Minibinder design against a Thermoprotei PNKP phosphatase domain

The chemical problem at this site is that nonpolar surface and charge lie side by side. Leucine, proline and aromatic side chains offer something to pack against, but they are interspersed with arginines, a lysine and an aspartate. A binder has to cover the nonpolar patches without stranding the charges. The target is a polynucleotide kinase PNKP phosphatase domain-containing protein from Thermoprotei, possibly just one domain of it, and the binder is a helical protein of 69 residues.

Target sequence: MLAACFDIDGVLIDNTIRLKKCLEIVGVKAIEELSGESKSLFWKLFLSERFLSLDRPRPLGISYVYRAVNKGYKVVIVTGRPERLREATINQLNEFRISFDEIYFRRDNDFRKDFVVKPEIIRMLTYKYDFKEFHDDEEEILRRIAHFIKNAEFYHHKPNKVVLLNNLLQWSE

Starting binder: METPEEKIEKLIPTFEFLIDLLFDKIKEIIDNSGDEEDAEEKVQELIREVFAVMPELAEEVIEKIRKQQ

Computed backbone of the complex, before any changes:
Amino acid sequence: MLAACFDIDGVLIDNTIRLKKCLEIVGVKAIEELSGESKSLFWKLFLSERFLSLDRPRPLGISYVYRAVNKGYKVVIVTGRPERLREATINQLNEFRISFDEIYFRRDNDFRKDFVVKPEIIRMLTYKYDFKEFHDDEEEILRRIAHFIKNAEFYHHKPNKVVLLNNLLQWSE
Amino acid sequence: METPEEKIEKLIPTFEFLIDLLFDKIKEIIDNSGDEEDAEEKVQELIREVFAVMPELAEEVIEKIRKQQ
């Protein structure tokens, strides 16, 4: 089945209000300033249901979902959000009328970086899906996927812009 | 099994919703920016990027509507 793969945060959903709120609670200005207990508290708050309602739909990312549907692709979501957020996340996506065929989450006890977890999930899905598009806001994740998927387009989502990363194939050789 | 025509018909109301989301996002950018020049640049970039994606969808929707008549 032909498919397009989408991340949630930074692609379909703008989480900057939730991010700012959680940073304010722990007393720092940027995620890079997190250390020790402030880092632990931040991730506990950020990956909780408590502040999910602060998120907003991201129309640029959602427009690419509609484009993928119009191409006849299955829409497969692969998120670094933990499995315990499944119900709240699906409710959020439905509220924003974001259409999808399947959704995959990080396991609750898997604390590895997104650039390890997401490519691992995607690799396991290649037996079912012929992925033609990848959409993520982290370039490193796209570079990792490009190591094992060669016939796809890689879209790097920035706040108000989307960049097609053509050089990944040349670089990843 | 959904036909391409059935998919397109569902997309027409979706364009209206997507435009509403776009206006909401534009308002958010303006409200959260302390610099009018920076806000204008971000809004122009967003409109251009969404418009580039939307005309492709609009063309397909229009063509499918014409075939149904």
């Amino acid at each position: 089945m032909l498919a397009a793969c989408f991340d949630i945060d930074g692609v379909l959903i703008d989480n900057t209000i939730r991010l700012k709120k959680c940073l304010e609670i722990v007393g720092v200005k940027a995620i890079e300033e997190l250390s020790g207990e402030s880092k632990s508290l931040f991730w506990k708050l950020f990956l909780s249901e408590r502040f999910l309602s602060l998120d907003r739909p991201r129309p640029l990312g959602i427009s690419y979902v509609y484009r993928a549907v119009n191409k006849g692709y299955k829409v497969v979501i692969v998120t670094g959000r933990p499995e315990r957020l499944r119900e709240a996340t699906i409710n959020q996506l439905n509220e924003f009328r974001i259409s999808f065929d399947e959704i995959y989450f990080r396991r609750d006890n898997d604390f590895r970086k997104d650039f390890v977890v997401k490519p691992e999930i995607i690799r396991m899905l290649t037996y079912k899906y012929d992925f033609k598009e990848f959409h993520d806001d982290e370039e490193e994740i796209l570079r990792r996927i490009a190591h094992f998927i060669k016939n796809a387009e890689f879209y790097h989502h920035k706040p108000n812009k989307v960049v097609l990363l053509n050089n990944l194939l040349q670089w990843s050789e | 099994m959904e036909t391409p025509e059935e998919k397109i018909e569902k997309l027409i109301p979706t364009f209206e919703f997507l435009i509403d989301l776009l206006f909401d996002k534009i308002k958010e950018i303006i409200d959260n920016s302390g610099d009018e020049e920076d806000a204008e640049e971000k809004v122009q970039e967003l409109i251009r990027e969404v418009f580039a994606v939307m005309p492709e969808l609009a063309e397909e929707v229009i063509e499918k509507i014409r075939k149904q008549q």

Every structure and outcome here is a model's prediction, not an experimental result.

At the start, binder helix 1 runs past target Asp14, Pro57, Pro59, Tyr66, Phe96 and Arg97. Helix 2 lies against target Leu60, Ser63, Tyr64 and Arg67 and reaches the segment from Asn160 to Val162. Each mutant is built on and compared with the template, meaning the best design so far. Mutations are always in the binder, and the contact partners named for them are in the target.

Mutant 1. K7Q/K25I/E60I changes both helices. Lys25, on helix 1, forms a salt bridge with target Asp14 and rests on Pro59, while Lys7 and Glu60 have no lasting contact. Interaction is predicted to be strongly disfavoured, and the model cannot place the mutant reliably. Isoleucine at 25 may suit the charged surroundings poorly, but the other mutations could contribute.

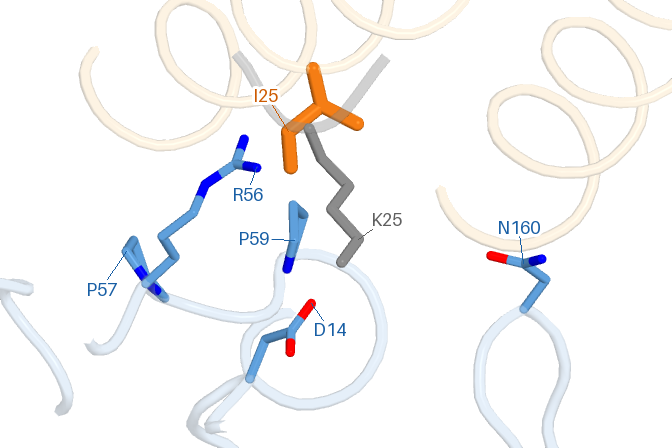
K25I near target Asp14, Arg56 and Pro59, with the old side chain in gray, the new one in orange and target residues in blue. These views use one predicted model apiece and draw its polar contacts as dashes; the text counts only contacts that most of the models share.

Mutant 2. F17L/E45A/L46I alters Phe17, which lies against target Phe96 and Arg97, Glu45, which meets Asn160 and Lys161, and Leu46, which grazes Leu60 and Asn160. This mutant is expected to bind much more weakly than the template. No dependable binding mode emerges. Losing an aromatic ring at one end of the interface and a long polar side chain at the other could both be costly.

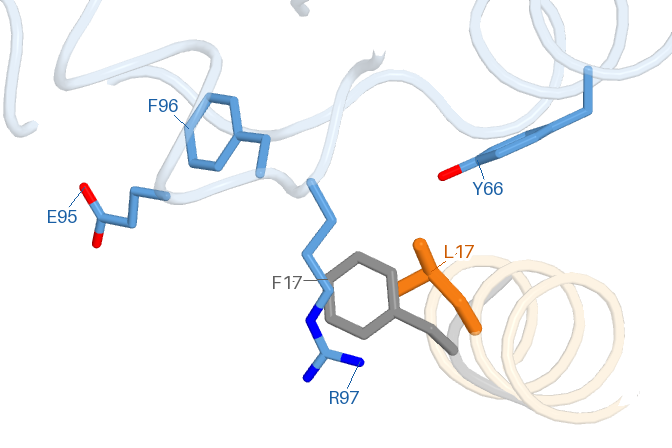
F17L beside target Tyr66, Phe96 and Arg97.

Mutant 3. L57S puts a small polar residue on helix 2, where Leu57 has no regular partner in the target. The mutation is expected to make the binder less sticky, and its placement becomes uncertain. No lost contact explains this. The leucine may support the binder's own packing, and serine is also a poorer helix former.

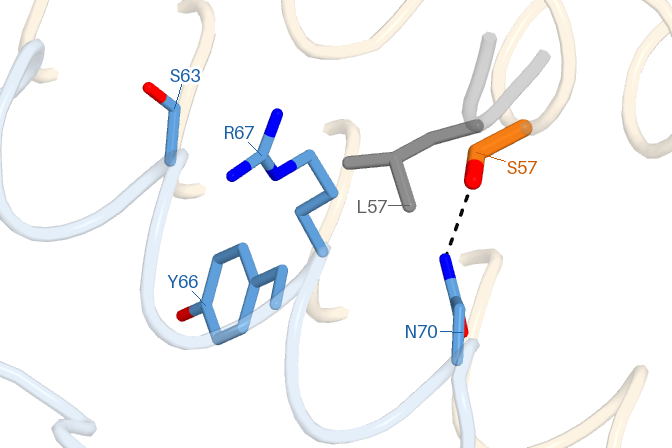
L57S with target Ser63, Tyr66, Arg67 and Asn70.

Mutant 4. K25Q/I29V/E45Q neutralises Lys25, the partner of target Asp14, and Glu45, which sits against Asn160 and Lys161. It also trims Ile29, which only brushes Asn160. Predicted affinity is lower than the template's. Gln25 stays on Pro59 and hydrogen bonds to Asn160, Val29 remains marginal, and Gln45 retains only Lys161. Binder Glu28 gains a salt bridge with target Arg56, but the Asp14 bridge disappears, as does the hydrogen bond from binder Glu49 to the backbone of target Val162. The polar losses may outweigh the gains.

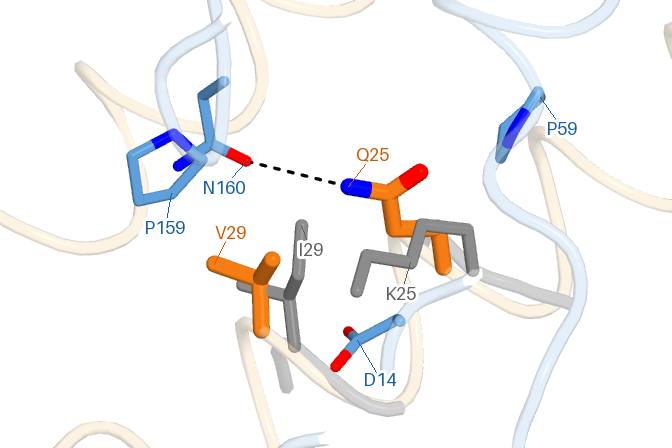
K25Q/I29V near target Asp14, Pro59 and Asn160.

Mutant 5. L46P replaces the helix 2 leucine that lightly touches target Leu60 and Asn160. The model strongly disfavours this interaction and finds no convincing complex. Proline lacks the backbone NH that a helix needs, so it probably distorts the stretch carrying binder Glu45, Glu49 and Val50.

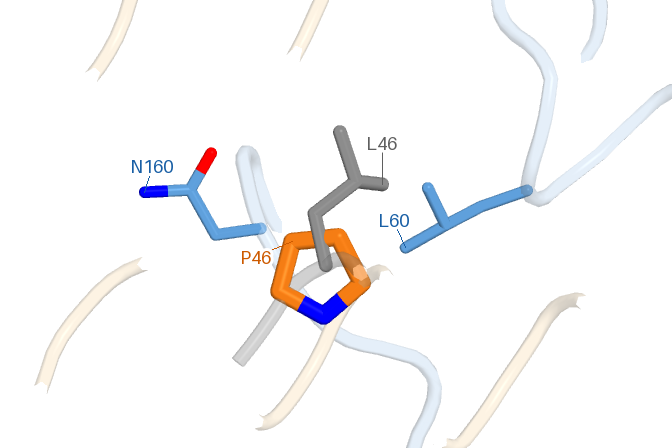
L46P beside target Leu60 and Asn160.

Mutant 6. L21A/L46F/E49K changes Leu21, which rests on target Pro57, along with the peripheral Leu46 and Glu49. That glutamate lies along Leu60 and Lys161 and hydrogen bonds to the Val162 backbone. Binding is predicted to be far weaker, with no settled arrangement on the target. Lysine cannot accept a hydrogen bond as a carboxylate does, and it brings positive charge toward target Lys161. Reduced packing at 21 or crowding at 46 could also be responsible.

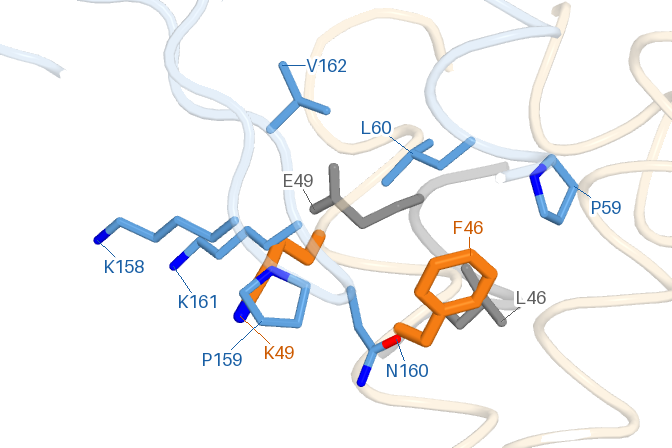
E49K and L46F, laid onto the template's pose, near target Leu60, Asn160, Lys161 and Val162.

Mutant 7. I29F/L57M substitutes Ile29, at the fringe of target Asn160, and Leu57, which has no consistent contact. The pair is predicted to leave the binder less sticky. Phe29 now leans on Asn160 and Met57 reaches Tyr66, yet binder Glu49 again loses its hydrogen bond to target Val162. Added packing may be poor compensation for that bond, though neither mutation can be singled out.

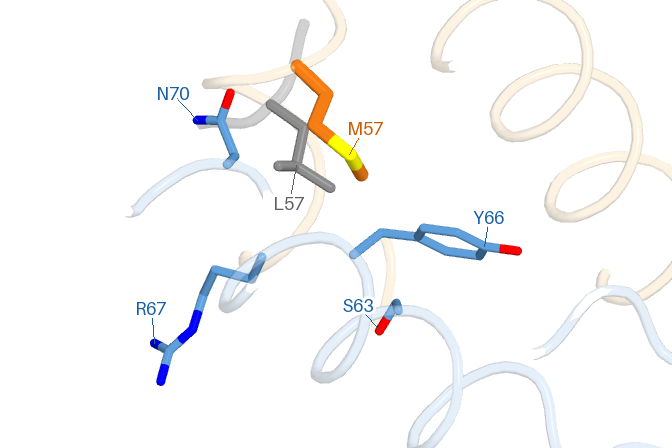
L57M with target Ser63, Tyr66, Arg67 and Asn70.

Mutant 8. L18N introduces an amide on helix 1, where Leu18 nestles among target Pro59, Ser63 and Tyr66. Computed affinity falls far below the template's, and no reliable pose remains. Asparagine is similar in size but polar, so the likely problem is burying an amide against proline and tyrosine rings.

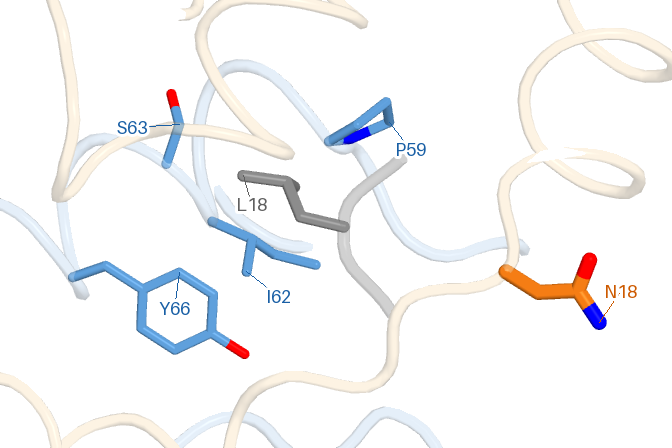
L18N, laid onto the template's pose, among target Pro59, Ile62, Ser63 and Tyr66.

Mutant 9. E45D/E56R/E60Q alters three glutamates on helix 2. Only Glu45 touches the target consistently, at Asn160 and Lys161. Interaction is expected to be heavily disfavoured, and the model does not settle on a complex. Asp45 has less reach, and the other mutations make the helix more positive near a target surface that carries Arg67. Either effect could account for the result.

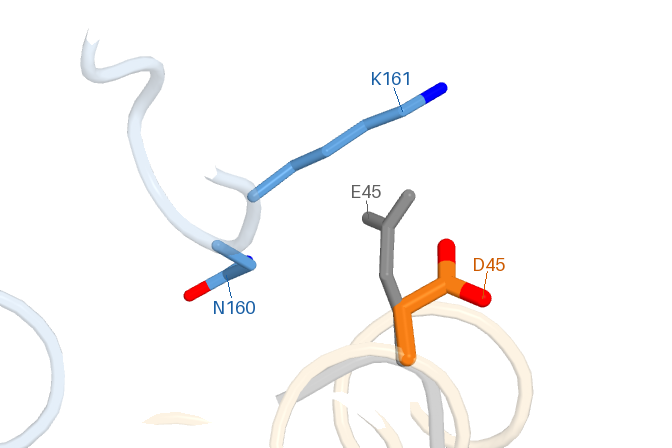
E45D beside target Asn160 and Lys161.

Mutant 10. L57I exchanges Leu57, still without a steady partner, for its β-branched isomer. This mutant is predicted to bind more strongly, and it becomes the template. Ile57 fits against target Tyr66 and Arg67, while neighbouring binder Glu56 gains packing and a salt bridge with Arg67. On helix 1, Leu21 gains target Pro59 as Leu18 leaves it, and Leu11 leaves target Asn70. Those helix 1 shifts also occur in mutants 4 and 7, so the engagement of Arg67 is the likelier source of the benefit. Shape seems to matter here, since neither leucine nor methionine makes that contact.

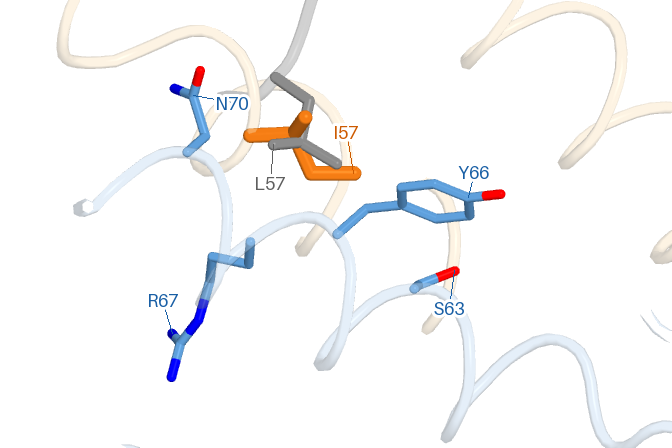
L57I with target Ser63, Tyr66, Arg67 and Asn70.

Mutant 11. E56D shortens the glutamate that now lies against target Arg67 and pairs with its charge. The binder is predicted to be about as sticky as before, so the template keeps Glu56. Asp56 preserves the packing and salt bridge and adds a backbone hydrogen bond to target Asn70. The flexible arginine can probably meet either acid.

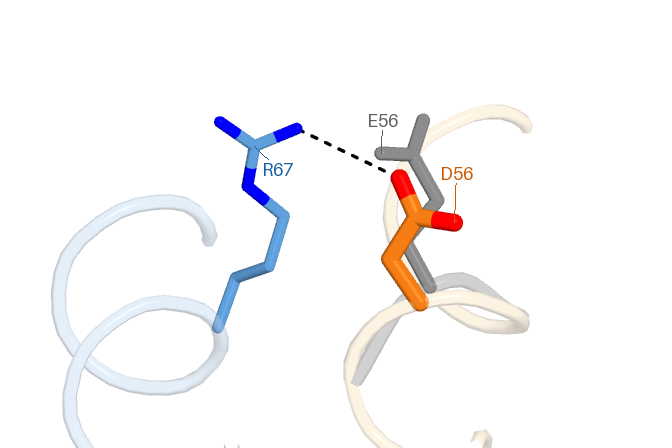
E56D beside target Arg67.

Mutant 12. E49D makes the same shortening at Glu49, which spans target Leu60 and Lys161 to reach the Val162 backbone. Predicted affinity is far lower, and the binder has no well-defined placement. Charge is conserved, so length is the probable issue. A strand's backbone cannot swing toward a shorter acid as an arginine can, and the missing methylene also leaves less to rest on Leu60.

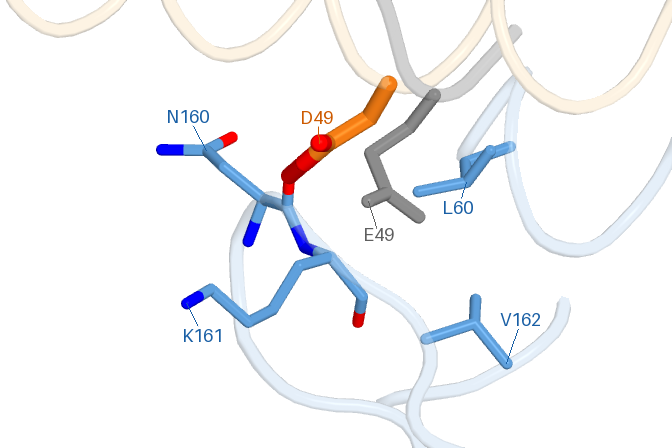
E49D with target Leu60, Lys161 and Val162.

Mutant 13. L22I changes a helix 1 residue that only skims target Pro59. Interaction is disfavoured in the model. Ile22 is just as marginal, but binder Leu18 loses a contact that it makes with target Ile62 in the template. The effect seems indirect, perhaps a shift in helix packing caused by the β-branch.

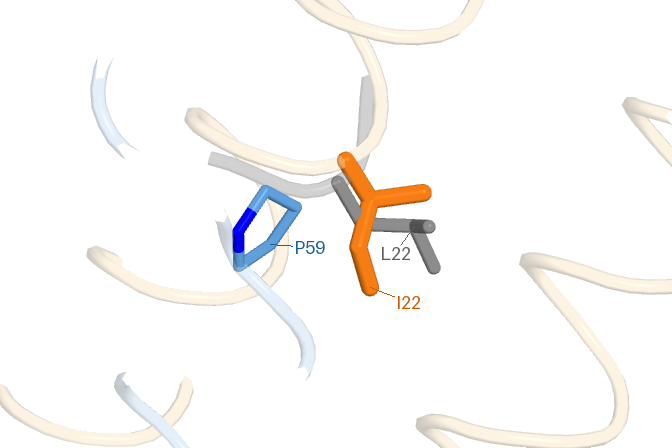
L22I beside target Pro59.

Mutant 14. L21W/L46T/E49D changes Leu21, now on target Pro57 and Pro59, Leu46, now seated against Leu60 and Asn160, and Glu49, the partner of the Val162 backbone. Much weaker binding is expected, and no credible complex forms in the model. E49D does this on its own, so the mutant says little about tryptophan at 21 or threonine at 46.

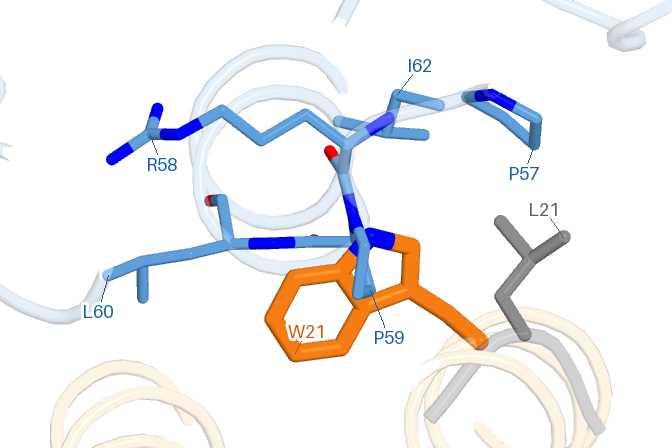
L21W, laid onto the template's pose, near target Pro57, Pro59 and Ile62.

Mutant 15. E49Y/E56Q removes the carboxylate that bonds to target Val162 and the one that pairs with Arg67. The binder is predicted to be far less sticky, and its position is unresolved. Tyrosine probably cannot reproduce the fit of Glu49, and glutamine cannot form a salt bridge. Their separate costs are unknown.

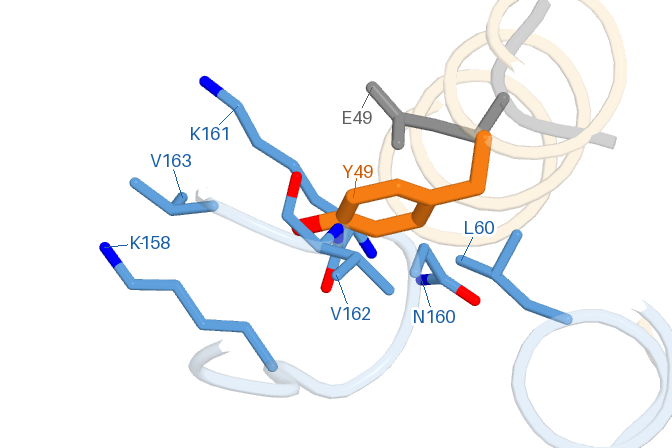
E49Y, laid onto the template's pose, near target Leu60, Lys161 and Val162.

Mutant 16. K25E/E28Y reverses the charge of Lys25, which bridges to target Asp14 and rests on Pro59, and puts a ring in place of Glu28, which scarcely reaches Arg56. Computed affinity is higher, and both mutations join L57I in the template. Glu25 keeps Pro59 and forms a salt bridge with target Arg56, despite lying near the like charge of Asp14. Tyr28 settles against target Ile17 and Arg56. Binder Leu18 regains target Pro59 but gives up Ile62 and Tyr66, and Leu21 leaves Pro59. Engaging Arg56 with both an acid and a ring plausibly outweighs the repulsion. Position 25 may need a charged partner, which isoleucine and glutamine lack, without needing Asp14 in particular.

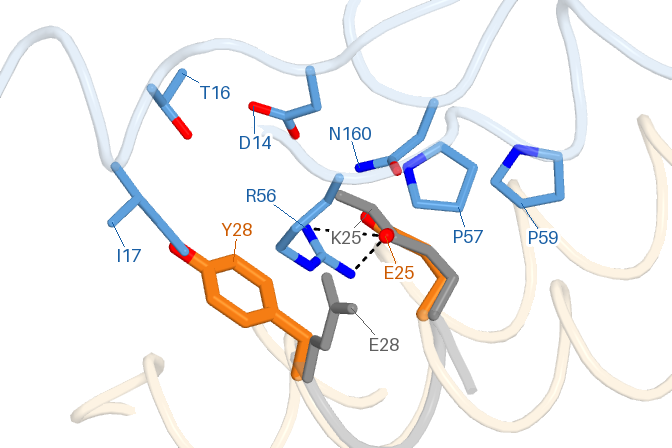
K25E/E28Y with target Asp14, Ile17, Arg56 and Pro59.

Mutant 17. F17H/L18I/R66K changes Phe17, on target Phe96 and Arg97, Leu18, on Pro59 and Ser63, and binder Arg66, which has no stable contact. The model favours this interaction, and all three mutations are carried forward. His17 lies against target Tyr66 and Arg97 and hydrogen bonds to Tyr66 and the Phe96 backbone. Ile18 contacts Ser63 and Tyr66, binder Leu21 returns to target Pro59, and Lys66 still has no partner. Histidine keeps a flat ring, unlike the leucine tried earlier, and adds polar atoms. That is a plausible source of the gain, although Ile18 may share the credit.

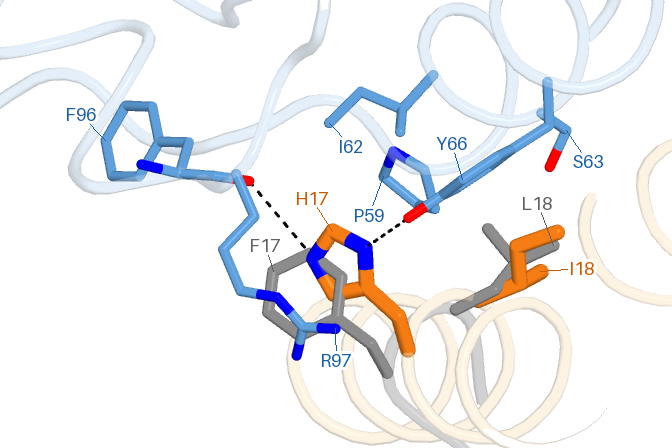
F17H/L18I with target Ser63, Tyr66, Phe96 and Arg97.

Mutant 18. E56D is applied to the updated template, where Glu56 still rests on and pairs with target Arg67. Binding is expected to be on par with the template, which is retained. Asp56 keeps both interactions, although binder Ile57 loses a contact with target Ser63. Side-chain length again appears to matter little at this position.

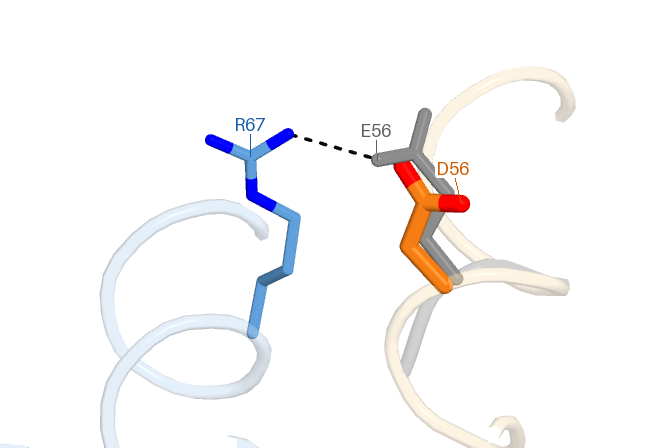
E56D next to target Arg67.

The best design is mutant 17, which differs from the start by F17H/L18I/K25E/E28Y/L57I/R66K. Its predicted binding is far better than that of the starting binder, and its interface is modelled with confidence.

Final binder: METPEEKIEKLIPTFEHIIDLLFDEIKYIIDNSGDEEDAEEKVQELIREVFAVMPEIAEEVIEKIKKQQ

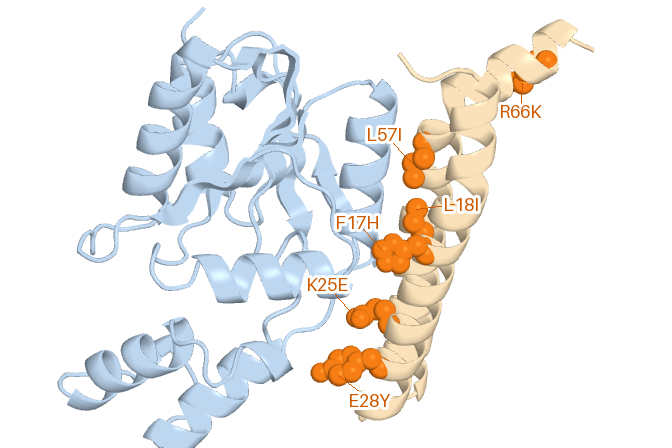
The whole final complex, with the target in pale blue, the binder in pale orange and the side chains that differ from the start as orange spheres.

On helix 2, the predictions favour a full-length glutamate at binder position 49, reaching across target Leu60 and Lys161 to the Val162 backbone. They favour isoleucine at 57 against target Tyr66 and Arg67, with either acid at 56 to pair with that arginine. Binder Val50 and Val53 cover target Leu60, Ser63 and Tyr64, but neither is varied. Binder Glu45 and Leu46 are sensible to keep, although apart from L46P their replacements appear only in combinations.

On helix 1, the predictions favour an aliphatic side chain at 18, near target Ser63 and Tyr66, and retain leucine at 21 over Pro57 and Pro59. A ring that can hydrogen bond appears to suit 17, between target Tyr66 and Phe96, while glutamate at 25 with tyrosine at 28 suits the patch around target Arg56 and Ile17. The His17 and Glu25/Tyr28 preferences both rest on combined mutations.

The predictions argue against shortening or replacing Glu49, polar residues at 18 or 57, proline at 46 and isoleucine at 22. Overall they favour nonpolar packing along the target's Pro59 to Arg67 helix, flanked by acids placed to reach its arginines and the Val162 backbone.